The target is a cyclophilin-like domain-containing protein from Phaeovibrio sulfidiphilus, and the sequence used here may be a single domain of it: MTVGGHRFSVTLADTDAARAFEALVPLVLKTRDLNRNEKYGDLPRALPRADHRPGQIETGDLMLWDGGTLVLFYRTFESTWPYTRLGRVDDPAALEQVLGGGAVRLEFQRK

The binder is a nanobody (VHH) of 113 residues, which starts from this sequence: QVQLQESGGGLVQAGGSLRLSCAASGNISGFNTMGWYRQAPGKEREFVAAIIYDGKTNYADSVKGRFTISRDNAKNTVYLQMNSLKPEDTAVYYCASQPEIYWGQGTQVTVSS

Predicted complex (target, then binder):
């Protein structure tokens, strides 16, 4: 994943949703900010859902909202909503600073 | 501090309709996701529907096609239109919000056969 010239490695979950997401790569995704803790954007098609409530969201979590919306979390907080897990950014420490508070373009590519 | 107030619950016959409302008050600038949970006696609290500030929605499979969630951002209120109600929809319905987790007091919905 590349954001504003910064590279981040992503480890995908062992899920049908994550495999379907990988099949979309290479992918450029326009995202918007939500709650000052996540970026979200529409995928070109809906992916398989396996929703569960995560309880605690962690910085770098990559998830799916309602099959068609990719969500990248950049803060740790408690959540009550169901998501489908796609994966996680391996070293997320700089993620909040790089993402900023506004709209951002995420570029996904294979290593 | 935030308060969520549910309304619109009641008794309705199977096949009927109800519309629930949840009005948010207090420090409302952080209400970007709102939604509904329900809890029947002896069961765990179950996700029903949620809506993001921009109108994106998510529904539990058990209610998809029968329930519609909507929001009025000017009033900081979300609505749950419940159509084709079934006895298994009988529960206390709770409004919830995020990023800070707040819960309402709940409103009883009873669907009779």
């Amino acid at each position: 994943m590349t954001v504003g010239g910064h590279r981040f490695s992503v480890t995908l979950a062992d899920t049908d949703a994550a495999r379907a997401f990988e099949a979309l790569v290479p992918l450029v995704l326009k995202t918007r900010d939500l709650n000052r803790n996540e970026k979200y954007g529409d995928l070109p098609r809906a992916l398989p859902r396996a929703d569960h409530r995560p309880g605690q969201i962690e910085t770098g979590d990559l998830m799916l909202w309602d099959g068609g919306t990719l969500v990248l979390f950049y803060r740790t907080f408690e959540s009550t909503w169901p998501y489908t897990r796609l994966g996680r950014v391996d070293d997320p420490a700089a993620l909040e600073q790089v993402l900023g508070g506004g709209a951002v373009r995420l570029e996904f590519q294979r290593k | 501090q935030v308060q969520l107030q549910e309304s619109g619950g009641g008794l309705v016959q199977a096949g009927g309709s109800l519309r629930l409302s949840c009005a948010a008050s207090g420090n409302i600038s952080g209400f970007n996701t709102m939604g509904w949970y329900r809890q029947a006696p002896g069961k765990e609290r179950e996700f029903v529907a949620a809506i993001i500030y921009d109108g994106k929605t998510n529904y539990a499979d058990s209610v998809k096609g029968r329930f519609t969630i909507s929001r009025d951002n000017a009033k900081n209120t979300v609505y749950l239109q419940m159509n084709s109600l079934k006895p298994e929809d009988t529960a206390v319905y709770y409004c919830a919000s995020q990023p800070e987790i707040y819960w309402g007091q709940g409103t009883q919905v009873t669907v009779s056969s």

The site spans strands and loops of the target. It includes the aromatic residues Y40, W65, F77 and W81, a mostly polar stretch from R32 to E38, and charged residues such as D42 and R49. Numbering runs sequentially along each chain and follows no antibody scheme. All structures, and all verdicts on whether binding rises, falls or holds, are computed rather than measured.

In the starting model, binder residues T33, Y37, F47, A50, A96 and Q98 surround target W81. The binder's CDR1 loop meets target L34 and N35, while its CDR2 lies over target Y40 and W65. Each variant is made from the best design so far, called the baseline, and compared with it. Mutations always refer to the binder.

The predicted binding outlook for Q98I is strongly negative. In CDR3, the glutamine rests against target W81 and hydrogen bonds to S79, W81 and the backbone of T80. Isoleucine has no polar group to replace those bonds, which may explain why the variant finds no reliable position on the target.

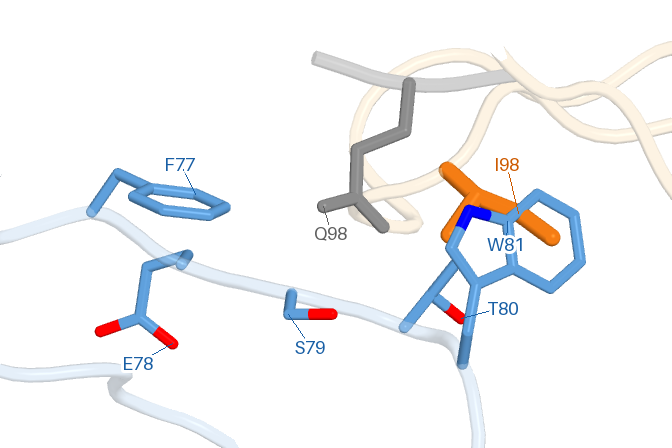
Q98I is overlaid on the baseline pose, with the old side chain in gray, the new one in orange, and target residues including S79, T80 and W81 in blue. Here and below, any dashes link polar atoms that lie close in one sampled model; some don't hold up in repeat predictions, and the text doesn't count them.

Against the baseline, G35T with I101L is predicted to bind more weakly. Binder G35, in CDR1, grazes target W81, and binder I101, in CDR3, leans on target E78. Threonine adds bulk near the tryptophan and leucine moves a branch point, but the modelled complex is too uncertain to show which matters.

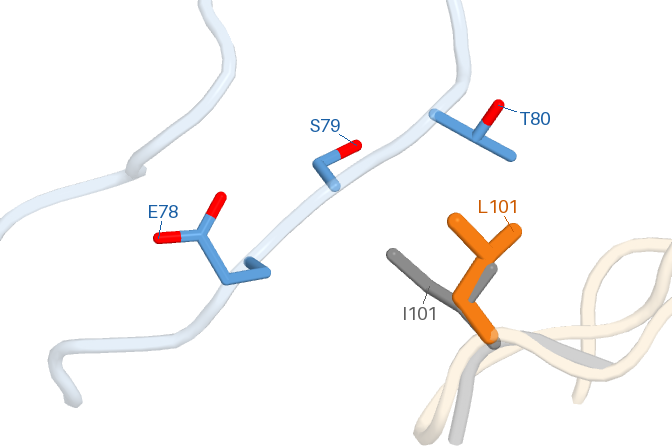
I101L is overlaid on the baseline pose beside target E78, S79 and T80.

Incorporating A50H and N58L is expected to reduce affinity sharply. Both lie in CDR2, where the alanine fits against target W65 and W81, and the asparagine hydrogen bonds to target R49 while touching W65 and D66. No dependable pose emerges. Histidine may crowd the tryptophans, and leucine's side chain cannot keep the hydrogen bond.

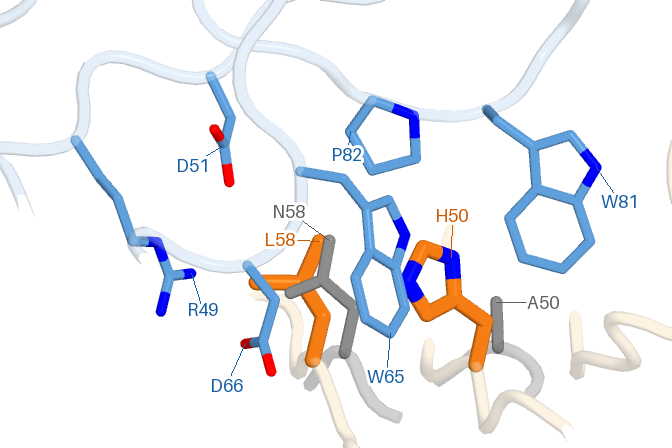
A50H and N58L are shown with target R49, W65, D66 and W81.

For G35D with N58H, the computed consequence for complex formation is a large loss. Aspartate brings a charge close to target W81, where glycine has no side chain, and histidine may not reach target R49 as asparagine does. Both explanations are tentative, since the variant cannot be placed with confidence.

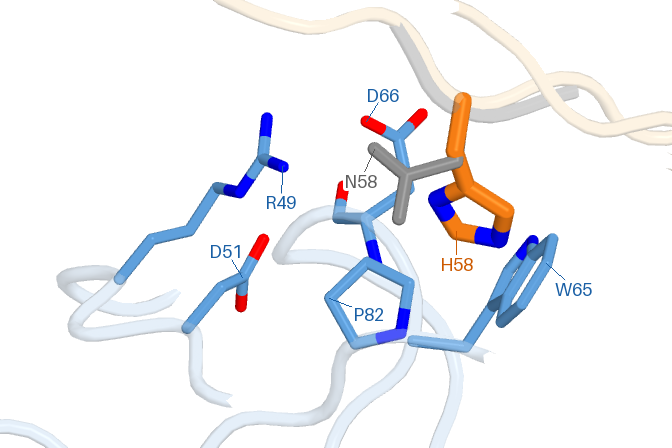
N58H is overlaid on the baseline pose near target R49, W65 and D66.

For this binder, G35A with D54N is predicted to hinder binding severely. Binder D54, in CDR2, touches and hydrogen bonds to target Y40, and asparagine keeps its shape while dropping the charge. Alanine adds only a methyl group near target W81. Conservative as the pair looks, it leaves no credible pose, and either mutation could be responsible.

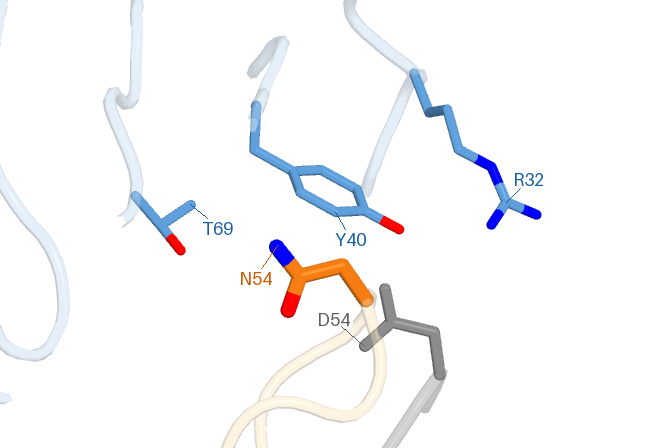
D54N is overlaid on the baseline pose with target R32, Y40 and T69.

Put simply, Q98L is expected to make the binder stick far less tightly. Like isoleucine, leucine cannot form the glutamine's hydrogen bonds to target S79, T80 and W81, and the pose again becomes uncertain. The same result from two hydrophobic shapes suggests that this position needs the polar amide.

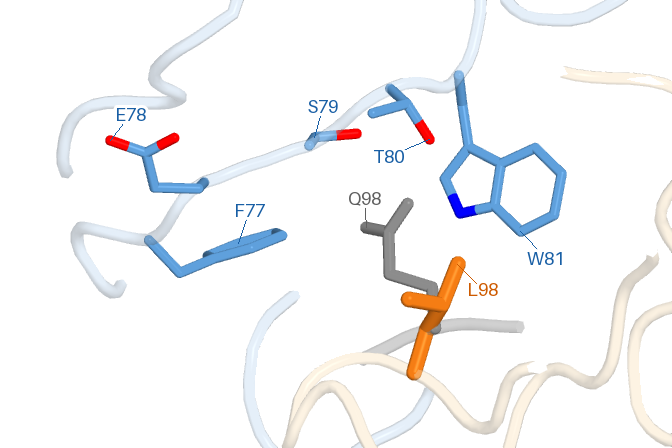
Q98L is shown beside target S79, T80 and W81.

The computed binding outlook for G35R with T57I is very poor. Binder T57, in CDR2, only brushes target W65 and D66, as binder G35 does target W81. A long, charged arginine may not fit where glycine sits, but there is no trustworthy pose to confirm this, and the isoleucine may contribute too.

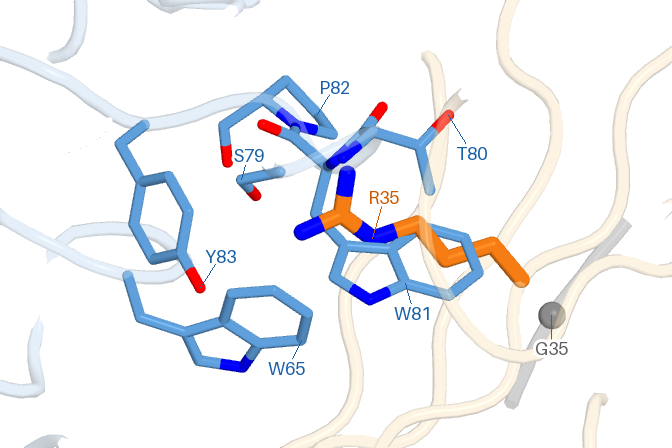
G35R is overlaid on the baseline pose among target W65, T80, W81 and P82.

Compared with the baseline, S97Q is predicted to be roughly equivalent. The CDR3 serine scarcely reaches target W81, and the glutamine makes no lasting contact. Binder N32 also loses its hold on target L34 and N35, at no evident net cost. The starting design remains the baseline.

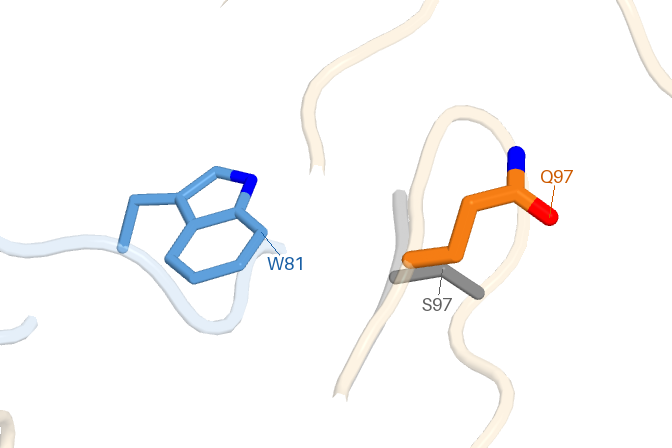
S97Q is shown with target W81.

Incorporating F31L and N32D is predicted to boost affinity. In CDR1, the phenylalanine has no stable contact and the leucine only skims target N35. The aspartate packs against target L34 and N35 as the asparagine does, but its hydrogen bonds with N35 now involve the backbones of both partners. Binder T33 gains hydrogen bonds to target N35, and binder Y37 gains one to target T80. Meanwhile, binder Q98 loses its bond to the target T80 backbone, and binder P99 leaves target N35.

Closer pairing of CDR1 with target N35 plausibly explains the gain, although this variant does not separate the mutations. Both enter the baseline.

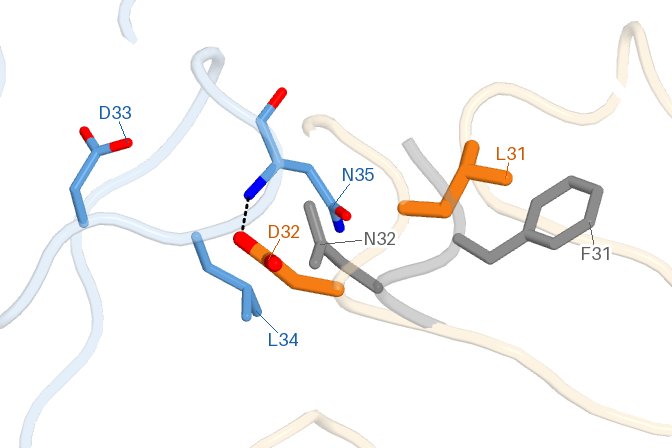
F31L and N32D are shown with target D33, L34 and N35.

For Q98H with E100I, the predicted consequence for complex formation is a loss. In this baseline, binder Q98 touches target N35 and hydrogen bonds to W81. Its CDR3 neighbour E100 lies along target S79 to W81, hydrogen bonding to T80 and W81. The variant has no well-defined pose, perhaps because both sets of polar contacts are disturbed together.

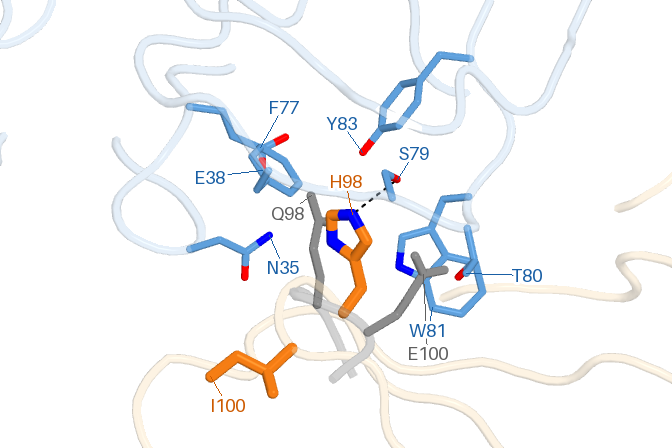
Q98H and E100I are shown near target N35, S79, T80 and W81.

For this binder, M34Y with Q98H is expected to hinder binding greatly. Binder M34, in CDR1, has only glancing contact with target W81, whereas binder Q98 hydrogen bonds to it. The complex again cannot be modelled reliably. Suspicion falls on the histidine, since every replacement of Q98 has fared badly, though it is not tested alone.

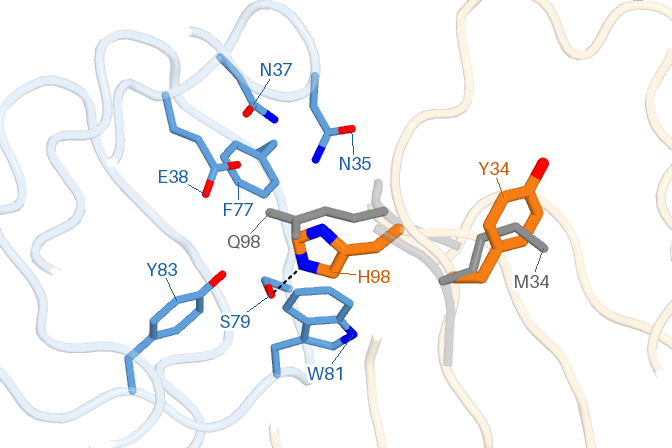
M34Y and Q98H are shown with target N35, E38, F77 and W81.

Put simply, P99Y is predicted to make the binder stick more tightly. The CDR3 proline hardly reaches target F77, while the tyrosine rests on target F77 and N37 and hydrogen bonds to N37 and the N35 backbone. The backbones of binder S97 and Q98 also gain hydrogen bonds to target T80, although binder Y37 loses contacts with T80 and binder I52 with target Y40. The benefit could come from the new side chain or from freeing the loop of proline's constraint. P99Y joins the baseline.

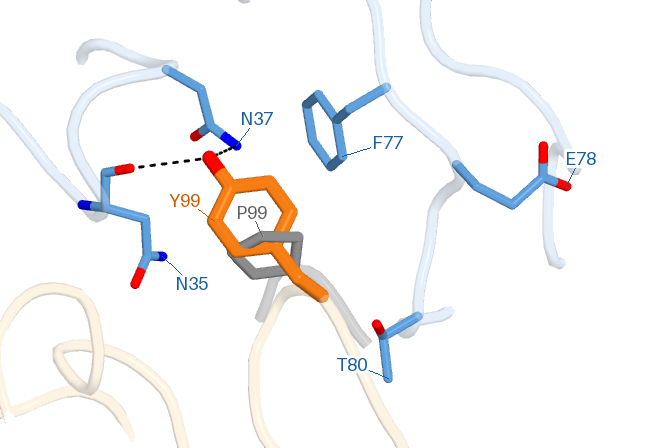
P99Y is shown with target N35, N37, F77 and T80.

The modelled binding outlook for N58D with S97K is strongly negative. Binder N58 hydrogen bonds to target R49, so an aspartate might seem a natural partner, but it would also sit against target D66 and could be repelled. Lysine adds length and charge where the binder's backbone meets target T80. With no convincing pose, the cause stays open.

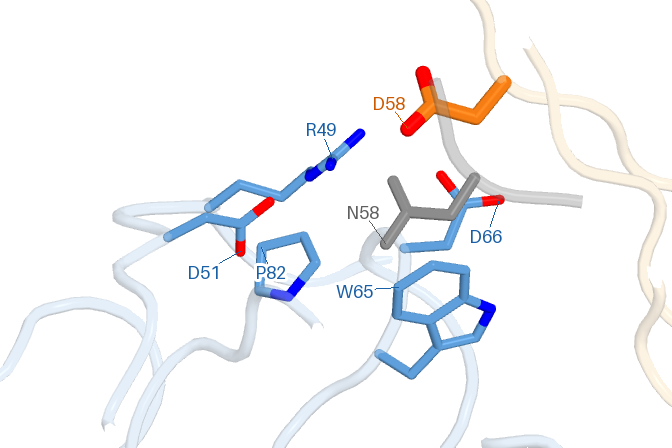
N58D is shown among target R49, D51, W65 and D66.

Against the baseline, G35K with Y53W is predicted to bind much more weakly. Binder Y53, in CDR2, lies against target L34 and Y40 and hydrogen bonds to Y40. Tryptophan is larger and lacks the hydroxyl, while lysine puts bulk and charge near target W81. The pose is unreliable, as in every variant that replaces the glycine.

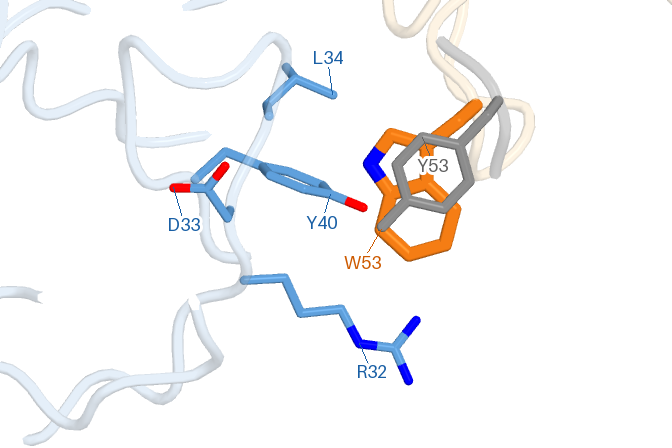
Y53W is overlaid on the baseline pose beside target R32, L34 and Y40.

Incorporating K56H and S97V is expected to leave affinity about the same. In CDR2, the lysine's salt bridge to target D42 and contact with Y40 give way to a histidine hydrogen bond to D42, and binder Y53 gains a bond to target R32. Valine keeps the backbone hydrogen bond to target T80, which does not call for a particular side chain. Neither mutation is carried forward.

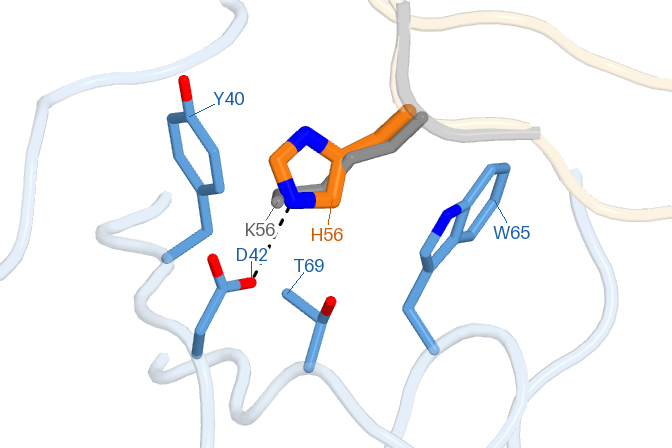
K56H is shown with target Y40, D42 and W65.

For D32Y with Y99G, the computed consequence for complex formation is a loss. Binder Y32 still touches target L34 and N35, but the hydrogen bonds from binder positions 32 and 33 to N35 disappear. Glycine gives up the tyrosine's contacts with target N35, N37 and F77. A new salt bridge between binder D54 and target R32 apparently does not compensate.

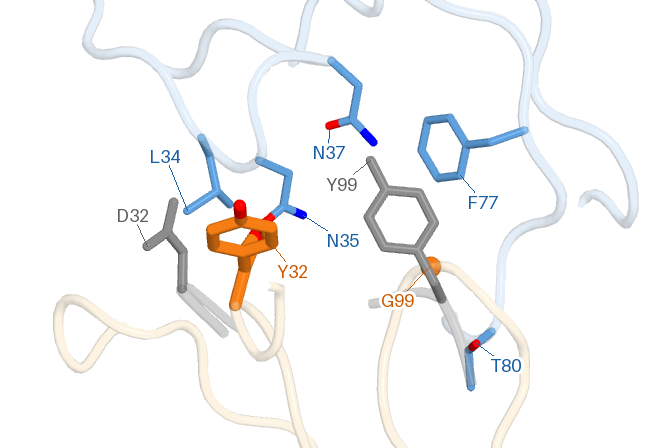
D32Y and Y99G are shown with target L34, N35, N37 and F77.

For this binder, Y99V is predicted to be about neutral for binding. Valine makes no persistent target contact, so the tyrosine's bonds to target N35 and N37 and its packing against F77 seem dispensable. The earlier gain from P99Y may therefore owe more to removing proline than to adding a ring. The baseline keeps Y99.

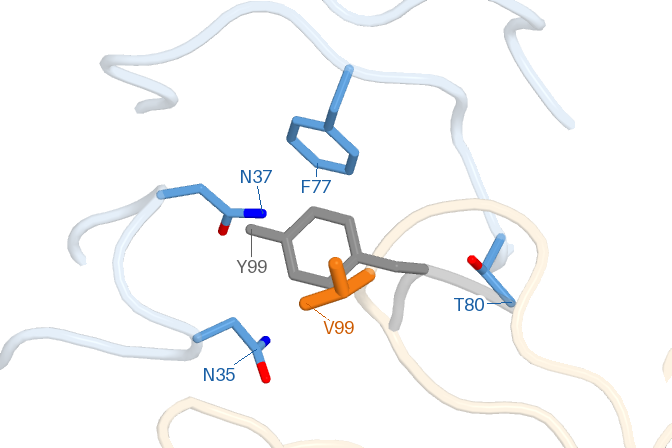
Y99V is shown near target N35, N37 and F77.

Put simply, M34Y with E100I is expected to make the binder stick more tightly. Tyrosine, like methionine, only grazes target W81. Binder E100 has little contact with target T80 in this baseline, and the isoleucine hydrogen bonds to T80 through its own backbone. Binder S29 gains a hydrogen bond to target R36, and binder Y37 and I52 pack against target R53 and Y40, respectively. A close approach of like charges, binder R45 and target R53, is relieved. In exchange, binder A50 leaves target W65, and binder Y99 loses its bond to the target N35 backbone.

These scattered changes suggest a small resettling of the interface, for which neither mutation can take sole credit. Each fared poorly alongside Q98H on an earlier baseline, so a losing pair need not condemn both members. Both are carried forward.

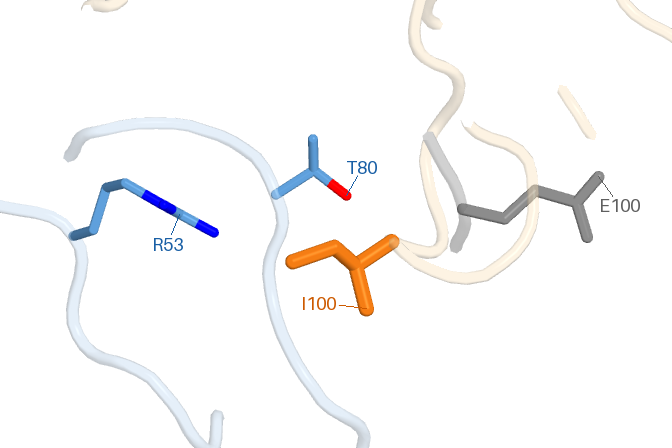
E100I is shown with target R53 and T80.

The predicted binding outlook for D32N is strongly negative. Asparagine still touches target L34 and hydrogen bonds to N35, but the aspartate's backbone-mediated bonds with N35 are gone. Binder T33 loses its backbone bond to target N35, binder S29 its bond to target R36, and binder Y37 its contact with target R53, though binder A50 regains target W65. This reversal isolates the aspartate, which appears to hold CDR1 in a favourable arrangement. D32 stays.

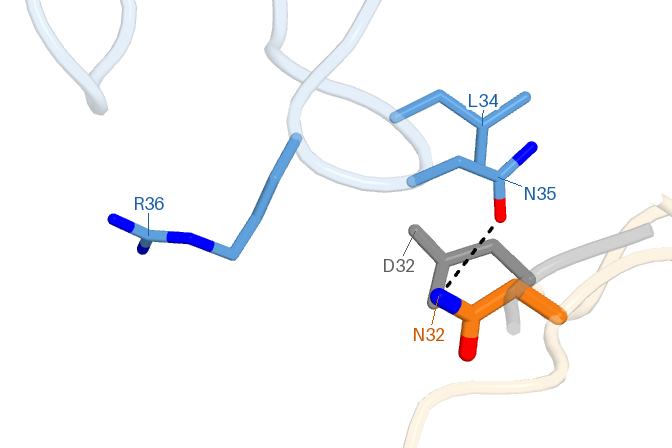
D32N is shown with target L34, N35 and R36.

The best design overall carries F31L, N32D, M34Y, P99Y and E100I. It is predicted to bind far better than the starting design, with moderate confidence in the modelled interface. Its sequence is: QVQLQESGGGLVQAGGSLRLSCAASGNISGLDTYGWYRQAPGKEREFVAAIIYDGKTNYADSVKGRFTISRDNAKNTVYLQMNSLKPEDTAVYYCASQYIIYWGQGTQVTVSS

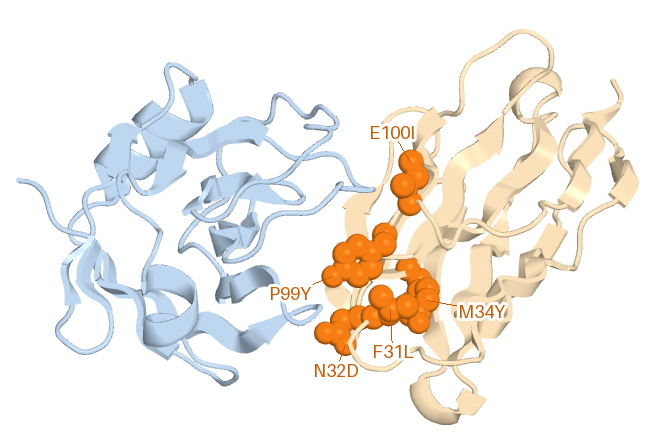
The whole final complex shows the target in pale blue, the binder in pale orange, and the side chains that differ from the start as orange spheres.

Against this target, the predictions favor a binder that encloses target W81 and hydrogen bonds to target N35 and T80. The clearest preferences on the binder are aspartate at 32, which with T33 pairs with target N35, and glutamine at 98, which in the final model bonds to target N35, E38 and W81. Binder Y37 and F47 supply aromatic packing around the tryptophan, alongside the small A50 and A96. In CDR2, binder I52, Y53, D54 and K56 cover target Y40, position 56 offers lysine or histidine to target D42, and the neutral amide of N58 suits the space by target R49 and D66.

The binder has more freedom at 97, and at 99, where tyrosine is favored over proline and valine does about as well. Tyrosine at 34 and isoleucine at 100 are favored as a pair. The predictions argue most directly against isoleucine or leucine at 98 and asparagine at 32. They also discourage replacing binder G35 or N58, although that evidence comes entirely from paired mutations.